Tuning an antibody interface against PqqD

The surface covered by this antibody runs along a helix near the C-terminus of bacterial pyrroloquinoline quinone biosynthesis protein PqqD, spreading onto the N-terminal segment on one side and a short strand on the other. It mixes hydrophobic patches with acidic side chains. The structures and binding effects described here are model predictions, and none should be taken as a laboratory result.

The target sequence: MEPTDLKDLTFSKKEDFVTREIAGETIIVPIRKQAGDLESIYTLNELGTTIWGMIDGKTKVSKIIEAIHENYNTSRENAARDVVEFLQSLEEARLIQSSK

The starting antibody Fv: VH: EVQLVESGGGLVQPGGSLRLSCAASGFKFLLYSMNWVRQAPGKGLEWVGEITVSVYDYTTHYAESVKGRFTISRDDSKNSLYLQMNSLKTEDTAVYYCARFVDNSNKFIKLPPIKDPWGQGTTVTVSS VL: DIVMTQTPLSLSVTPGQPASISCKSSQSLVDSDGNTYLNWVLQKPGQSPQRLIYEASNRDSGVPDRFSGSGSGTDFTLKISRVEAEDVGVYYCMQLYGRVTFGQGTKLEIK

Here is the predicted structure of the unmutated complex.
């Protein structure tokens, strides 16, 4: 069953890349599969690394937002914007998928 | 392939009503705020309004020219965006586009930019 | 709402010559983190609009490098270093700092 409400949805990482955390930031290297695939190394800052760590197939989007709001000096509205915009970027880069 | 396809345009008399639909495919629709934009014949682009995502309680915003007459809604289970147009005026005559506009500010450093797809448009004519 | 003012509203250019389009906003489009919420959009004849430039100066994928955007705050410029026949259409500046608004459009024609 896949929720139709973003607040209840969970995401998981796709398996076609490797990651490495360096100094609190994350480096993502896609495994090249076809000509024309992205060749860039993606990097995540500290906030992105924190959110990335919660993309585990089990943590609802609402809970990720709550964790960012509680752990950073930021409003709930700003935490929501940051989490949603990050998920949009990861989905566009094909780094994540929605979980069942 | 990211696609937005509008439908429901047609001829309507002043004071009438019309409902437009936009079918989305190729992306995770429920992650994105969605917009309606219109273009009167021979004129420029005019933003009509937006609807946000469930995280923001599906809040809507409207251009002053349509506020109180138009209602935007969405159904995330159907990947669909809607525009209910009531009390139509001749100045509402336009091609209506649905569009996804995203903030590409680089908060997360070195992620690729998110594209802003537009639909092909559907024509609404308000005439006696 | 934020008013976007484009100049000129019409531009006729000999192929191979440069073109420049100005866009001014009624308030700053820069947030507290330094992000600029100004896009340029091109509508070619008979087509839907397509984004050309985001965040004032970044070209979208597939946009030729003869297009460049610049500016900050309230004053923005789109330049085409050498206009080609395929560049014809209407160019809009668009802000997303607040509720989305567009400039009036600049029609580019080949002379």

Numbering is sequential along each chain. In the starting model, the heavy chain supplied the contacts. CDR-H1 and CDR-H2 gathered around the target's Leu6 and the neighboring helix, while CDR-H3 reached from the target's Glu92 across to its Tyr42 and Leu47. Each trial altered the best design so far, the incumbent, and its swaps were carried forward only if the variant ranked higher.

Trial 1 combined heavy-chain Y58F and D103G, and ranked lower than the start. Position 58 had no steady target contact with either ring. Asp103 had rested against the target's Glu85, an awkward pairing of negative charges that glycine removed, and heavy-chain Lys107 gained packing against the target's Asp82. These contacts do not explain the decline.

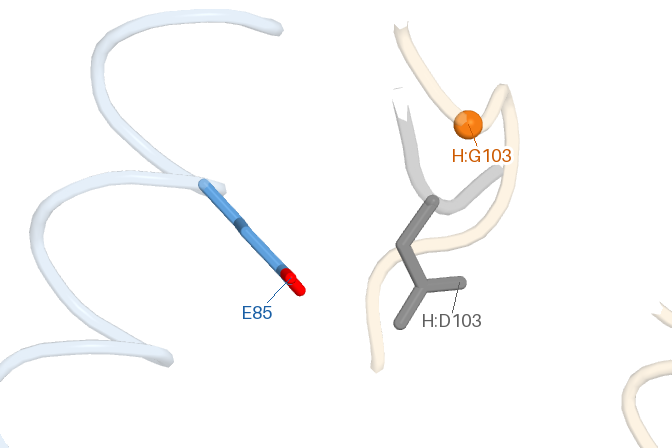
Heavy-chain D103G beside the target's Glu85, with the old side chain in gray, the new residue in orange and target residues in blue. In every panel, a dashed line is a polar contact in that particular model; the text counts only contacts that most of the models share.

In trial 2, heavy-chain S54R was predicted to be strongly deleterious. Serine had hydrogen-bonded to the target's Asp5 and the backbone of its Leu6. With arginine, the model could not place the antibody reliably. A positive charge near an aspartate looks attractive, but this site probably needs a short polar group close to the backbone.

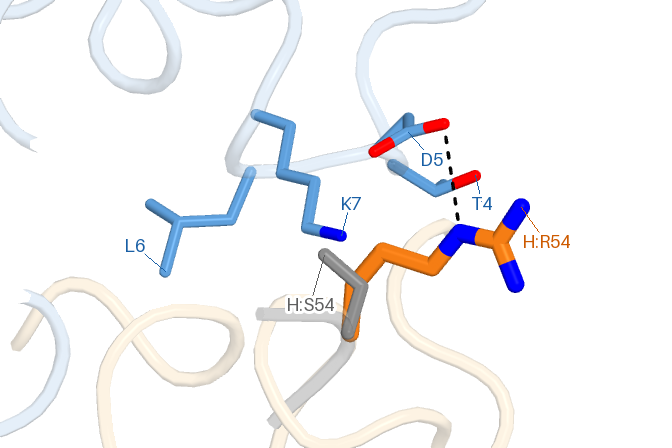
Heavy-chain S54R near the target's Thr4, Asp5, Leu6 and Lys7.

Heavy-chain L30Y and R100M, paired in trial 3, ranked far lower. Leu30 had nestled against the target's Thr4, Leu6 and Leu9, while heavy-chain Arg100 formed a salt bridge with the target's Glu92. No dependable binding arrangement emerged. The bulkier ring, the lost charge or both could have been responsible.

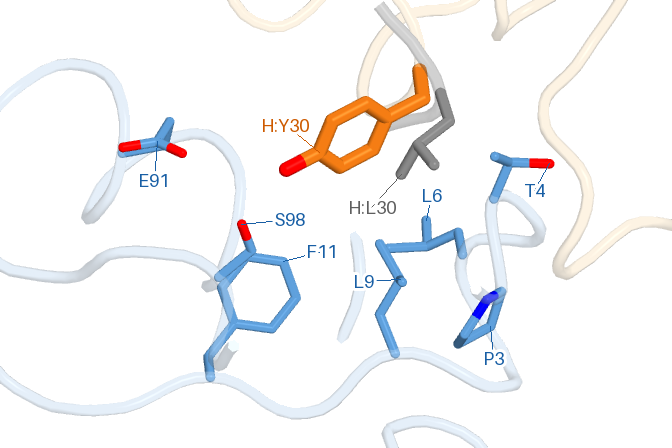
Heavy-chain L30Y among target residues including Thr4, Leu6, Leu9 and Phe11.

Trial 4 made heavy-chain P112A alone, and the predicted effect was strongly negative. Proline had only grazed the target's Tyr42, and alanine just brushed its Ser40. Such faint contacts explain little. Because proline restricts the backbone, it may have been holding CDR-H3 in a useful shape.

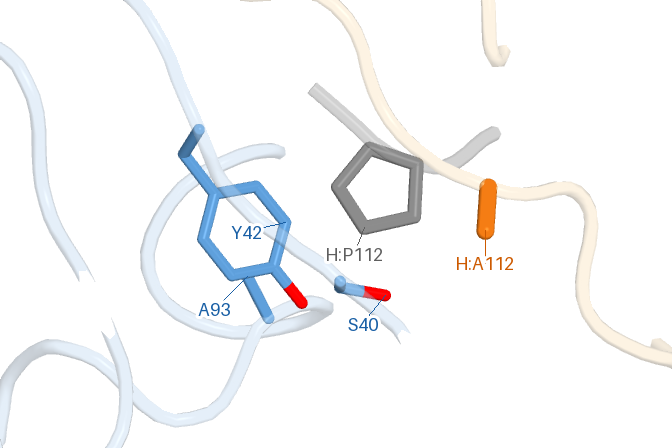
Heavy-chain P112A with the target's Ser40, Tyr42 and Ala93.

With heavy-chain K110L and P112Y, trial 5 was less likely to bind, by the model. Position 110 stayed in marginal contact with the target strand around Tyr42. The new tyrosine leaned on the target's Leu38, and heavy-chain Ile109 gained contact with the target's Ser89. The extra packing may have been too little to offset losing the proline or the lysine.

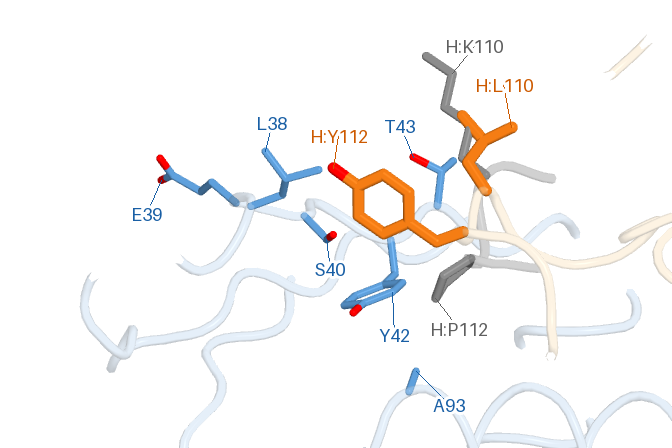
Heavy-chain P112Y and K110L near target residues including Leu38, Tyr42 and Thr43.

Trial 6, heavy-chain L111Q with P112W, ranked far lower than the incumbent. Leu111 had lain against the target's Tyr42 and Ser89, and the variant's position was too uncertain to assign new contacts. Making a packing residue polar while replacing the adjacent proline with a large ring plausibly disturbed this part of the loop.

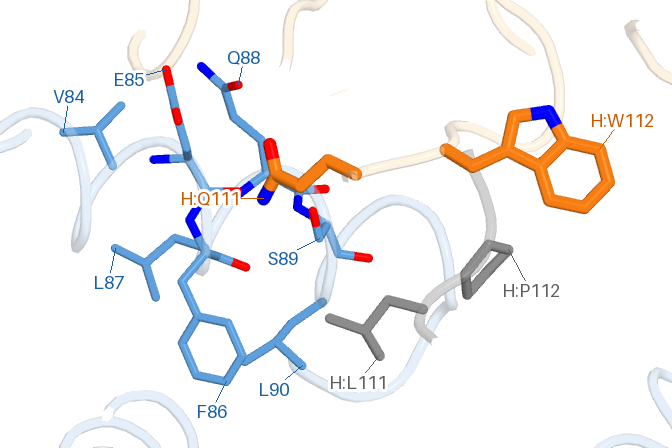
Heavy-chain L111Q and P112W, overlaid on the earlier design's pose, with the target's Val84 through Leu90.

In trial 7, heavy-chain K28S and F108V were predicted to be deleterious. Serine hydrogen-bonded to the target's Glu91 but lacked lysine's salt bridge to the target's Glu2 and hydrogen bond to its Ser98. Valine kept phenylalanine's contacts with the target's Leu47 and Phe86 and added a backbone hydrogen bond to its Asn45, yet lost its Gly48 and Asp82. Shorter reach at either position may have mattered.

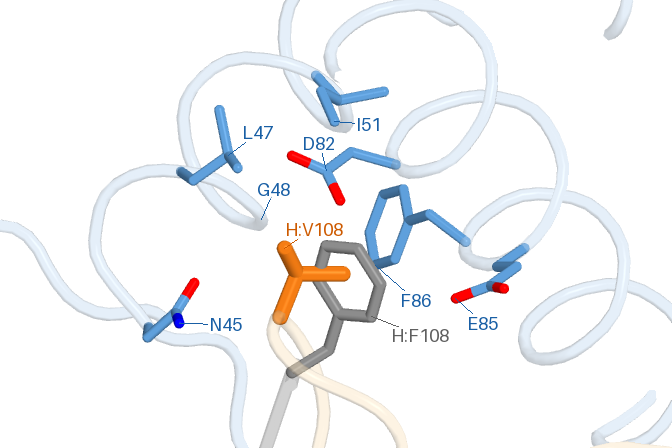
Heavy-chain F108V among target residues including Asn45, Leu47, Asp82 and Phe86.

Trial 8 joined heavy-chain K115R to light-chain R99N and ranked higher, becoming the incumbent. Where lysine had made no steady contact, heavy-chain Arg115 engaged the target's Glu92 through packing, a salt bridge and a hydrogen bond involving backbone. Heavy-chain Lys110 also gained a backbone-to-backbone hydrogen bond with the target's Thr43. Light-chain position 99 had no lasting target contact before or after. Arginine's broad charged group offers the more visible explanation, though neither swap was tested alone.

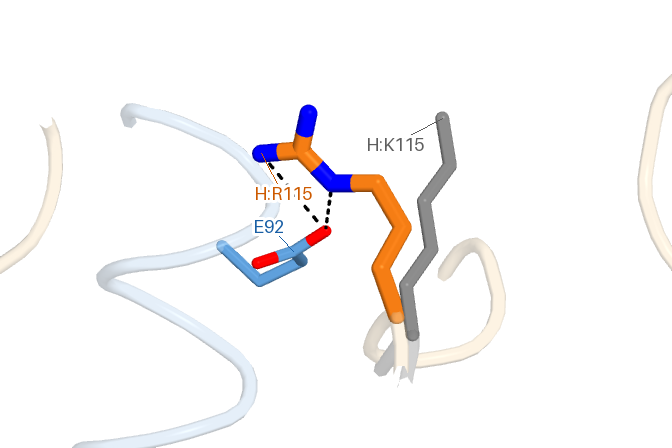
Heavy-chain K115R beside the target's Glu92.

Heavy-chain S54M made trial 9 much less likely to bind, by the model. Methionine has no hydroxyl to reproduce serine's hydrogen bonds with the target's Asp5 and Leu6, and the complex could not be modelled with confidence. Since a neutral side chain fared as arginine had, size or lost hydrogen bonding seemed a likelier problem than charge.

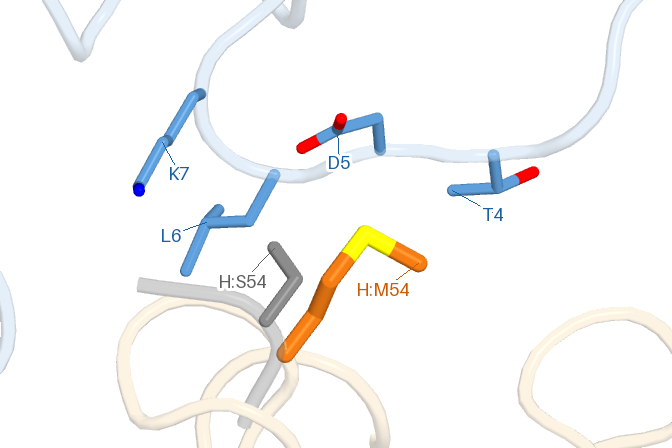
Heavy-chain S54M alongside the target's Thr4 through Lys7.

For heavy-chain Y32S and L111M in trial 10, the predicted effect was strongly negative. Serine still hydrogen-bonded to the target's Gln88, but gave up tyrosine's packing there and its bond to the target's Glu91. Methionine retained leucine's contacts with the target's Tyr42 and Ser89 while losing its Leu90 and Ala93. Heavy-chain Lys28, Leu31 and Arg115 also lost backbone hydrogen bonds, suggesting a looser fit along the helix.

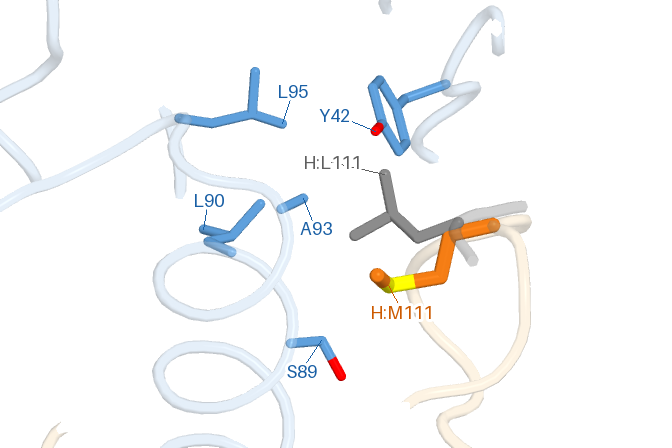
Heavy-chain L111M with the target's Tyr42, Ser89, Leu90, Ala93 and Leu95.

Trial 11 introduced heavy-chain L30H and ranked far lower. Leucine's fit against the target's Thr4, Leu6 and Leu9 gave way to an unreliable placement of the antibody. This largely hydrophobic patch appears to prefer an aliphatic side chain to a ring bearing polar atoms, which would also fit the earlier tyrosine variant.

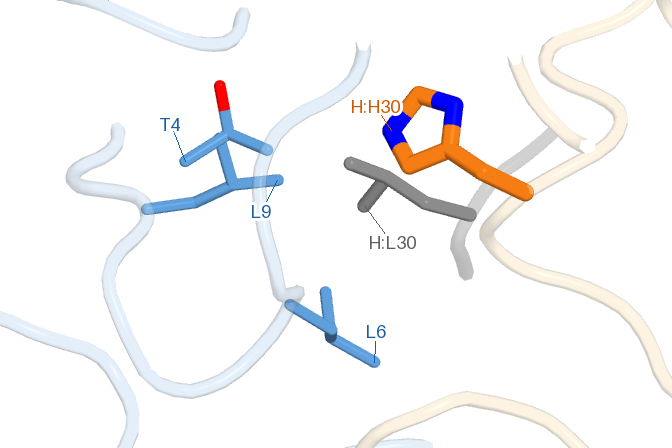
Heavy-chain L30H next to the target's Thr4, Leu6 and Leu9.

Together, heavy-chain Y32H and S54W were predicted to be strongly deleterious in trial 12. Tyrosine had hydrogen-bonded to the target's Gln88 and Glu91, and serine to its Asp5 and Leu6. The model found no convincing arrangement afterward. Crowding by tryptophan would match the other swaps at position 54, although histidine may have contributed.

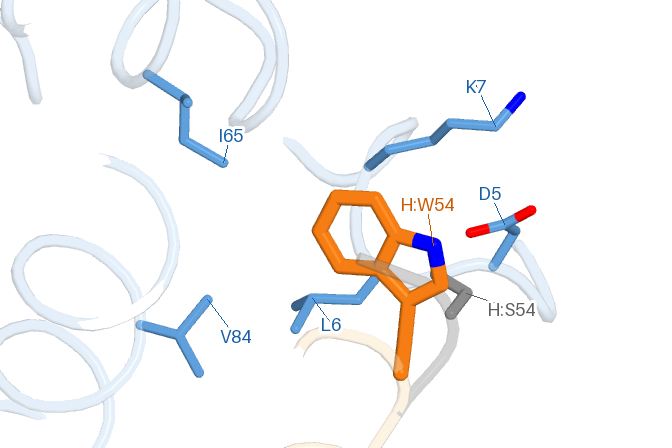
Heavy-chain S54W with the target's Asp5, Leu6, Lys7, Ile65 and Val84.

Trial 13 carried heavy-chain V55I and ranked far lower. Valine had touched the target's Leu6, Ile65 and Val84, whereas isoleucine traded Val84 for the target's Lys7. Nearby, heavy-chain Val53 and Tyr56 lost their packing against the target's Leu6 and Ala80, respectively. One extra carbon was apparently enough to unsettle CDR-H2, so even a conservative swap can be costly.

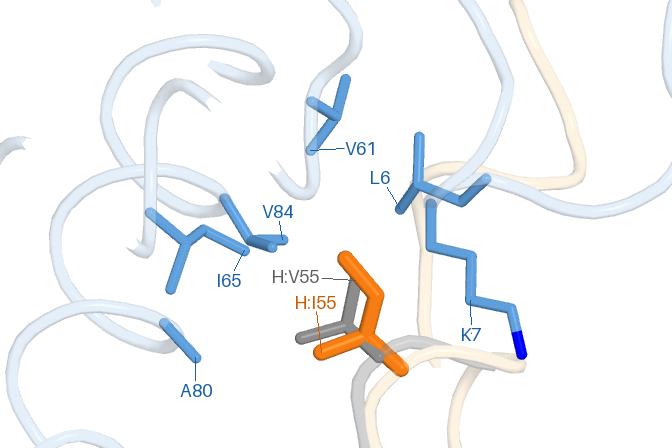
Heavy-chain V55I among target residues including Leu6, Lys7, Ile65 and Val84.

In trial 14, heavy-chain Y56F and D103Y were predicted to be beneficial, and both entered the incumbent. Phenylalanine preserved the packing against the target's Ala80 and Arg81. Heavy-chain Tyr103 only skimmed the target's Glu85, ending the close approach of like charges. Heavy-chain Ile109 gained contact with the target's Tyr42, while heavy-chain Lys110 lost its backbone pairing with the target's Thr43. Relief of repulsion may have helped, but the lower-ranked trial 1 removed that charge too, so the replacement residue or the accompanying swap probably mattered.

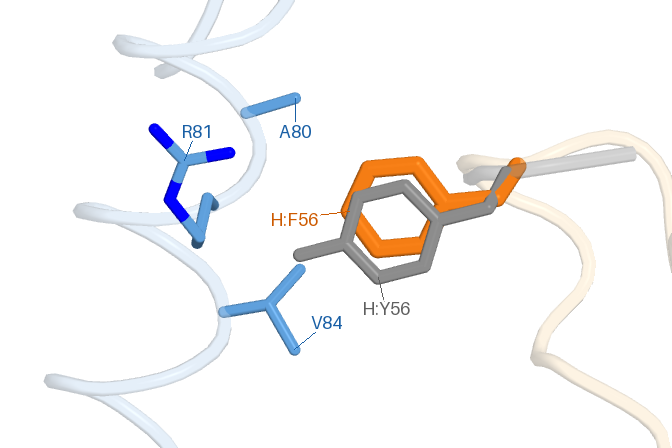
Heavy-chain Y56F beside the target's Ala80, Arg81 and Val84.

Trial 15 made heavy-chain I109G, which ranked higher and was kept. Isoleucine had packed against the target's Tyr42, Leu44 and Phe86, while glycine made only glancing contacts. Its neighbors adjusted: heavy-chain Lys107 gained a salt bridge to the target's Glu85, heavy-chain Phe108 settled against that same glutamate, and heavy-chain Lys110 recovered its backbone pairing with the target's Thr43. Contacts with the target's Lys7, Gly48 and Ala93 were lost elsewhere. Glycine's small size and flexibility may have let the loop sit better overall.

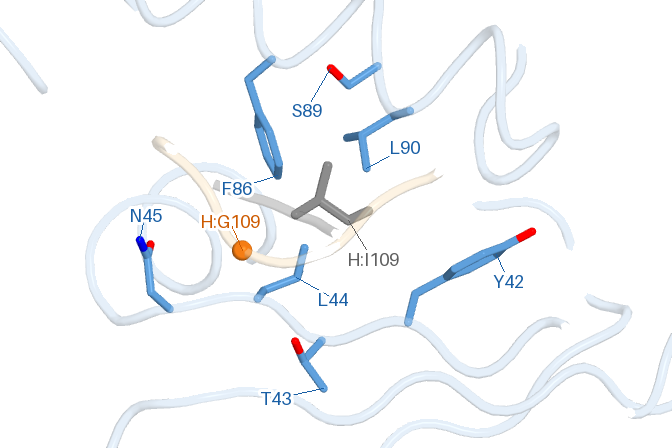
Heavy-chain I109G near target residues including Tyr42, Thr43, Leu44 and Phe86.

Heavy-chain K110R, in trial 16, was predicted to be roughly neutral, so the incumbent kept lysine. Both residues made the same backbone hydrogen bonds with the target's Thr43. A contact made through the main chain can plausibly accept either long, positive side chain.

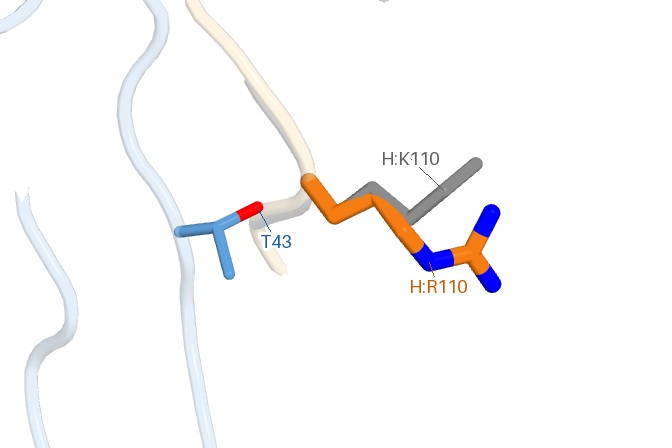
Heavy-chain K110R beside the target's Thr43.

Trial 17 paired heavy-chain Y32L with V55Y, and the predicted effect was negative. Leucine lost tyrosine's hydrogen bonds to the target's Gln88 and Glu91. Heavy-chain Tyr55 stayed on the target's Leu6 but left its Ile65 and Val84 for Lys7, Ser62 and a hydrogen bond to Arg76. The antibody shifted, and heavy-chain Leu30 came off the target's Leu6 and Leu9. The new contacts seemingly could not replace the original fit.

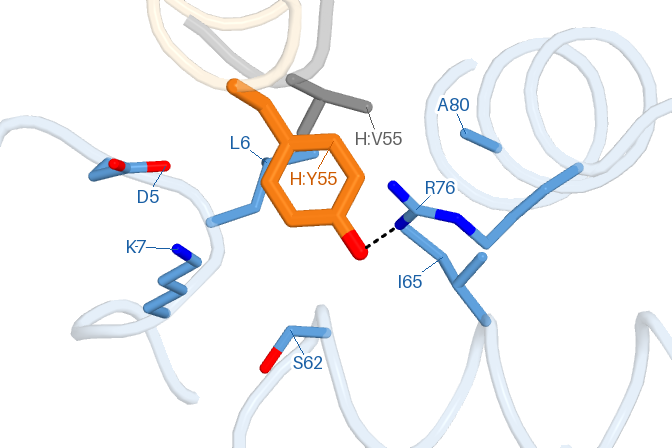
Heavy-chain V55Y among target residues including Leu6, Lys7, Ser62 and Arg76.

With heavy-chain V55D and D57Q, trial 18 ranked lower than the incumbent. Asp55 kept contact with the target's Leu6 and formed a salt bridge with its Arg76, but sat near its negatively charged Asp5 and abandoned its Ile65 and Val84. Heavy-chain position 57 lost a faint contact with the target's Lys7, and the antibody again shifted. A charge was probably a poor exchange for valine's hydrophobic packing, though the second swap clouds that reading.

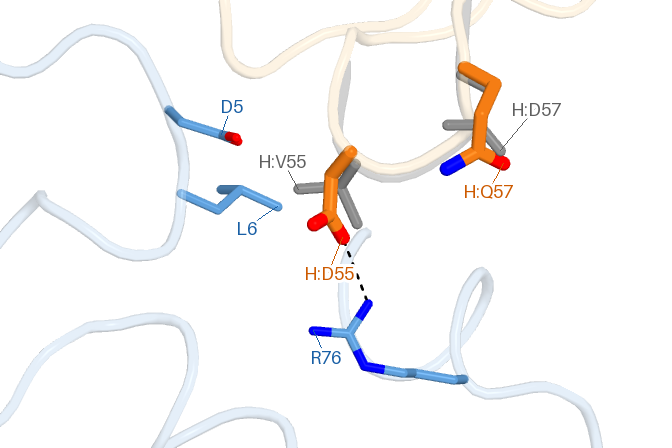
Heavy-chain V55D and D57Q with the target's Asp5, Leu6 and Arg76, the earlier antibody overlaid on the new pose.

The best design overall came from trial 15 and ranked far higher than the start, with a confidently predicted interface. It carried heavy-chain Y56F, D103Y, I109G and K115R, plus light-chain R99N.

Its sequence: VH: EVQLVESGGGLVQPGGSLRLSCAASGFKFLLYSMNWVRQAPGKGLEWVGEITVSVFDYTTHYAESVKGRFTISRDDSKNSLYLQMNSLKTEDTAVYYCARFVYNSNKFGKLPPIRDPWGQGTTVTVSS VL: DIVMTQTPLSLSVTPGQPASISCKSSQSLVDSDGNTYLNWVLQKPGQSPQRLIYEASNRDSGVPDRFSGSGSGTDFTLKISRVEAEDVGVYYCMQLYGNVTFGQGTKLEIK

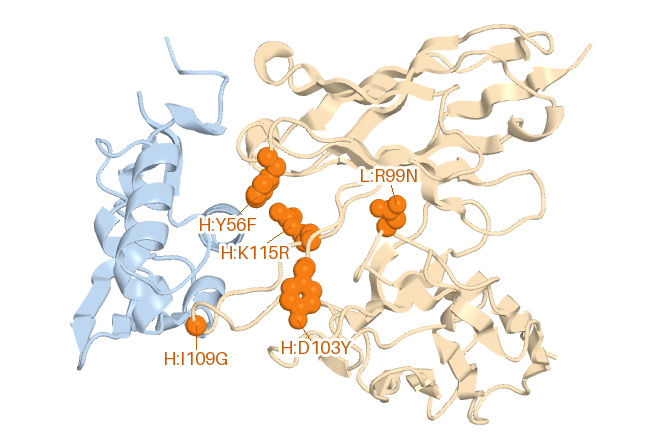
The whole final complex, with PqqD in pale blue, the antibody in pale orange and the side chains that differ from the start as orange spheres.

Around PqqD's Leu6, the predictions favor closely fitted heavy-chain residues: aliphatic Leu30, small hydrogen-bonding Ser54 and compact Val55. Along the target helix, they favor heavy-chain Tyr32 against the target's Gln88 and Glu91. Heavy-chain Leu31 and an aromatic ring at position 56 add packing there, although neither feature was ever removed.

The target's acidic residues appear to suit positive partners, with heavy-chain Lys28 meeting its Glu2, heavy-chain Lys107 its Asp82 and Glu85, and heavy-chain Arg100 and Arg115 its Glu92. That evidence comes from contacts and paired swaps, as does the case for uncharged tyrosine at heavy-chain position 103. Elsewhere in CDR-H3, the favored pattern is hydrophobic Phe108 and Leu111, flexible Gly109, rigid Pro112, and lysine or arginine at 110 with its backbone against the target's Thr43.

On the heavy chain, the predictions argue against enlarging Ser54 or Val55, putting polar rings at position 30 or a negative charge at 55, and giving up Tyr32 or Pro112. They favor preserving the fit of a whole loop over adding a contact at its expense.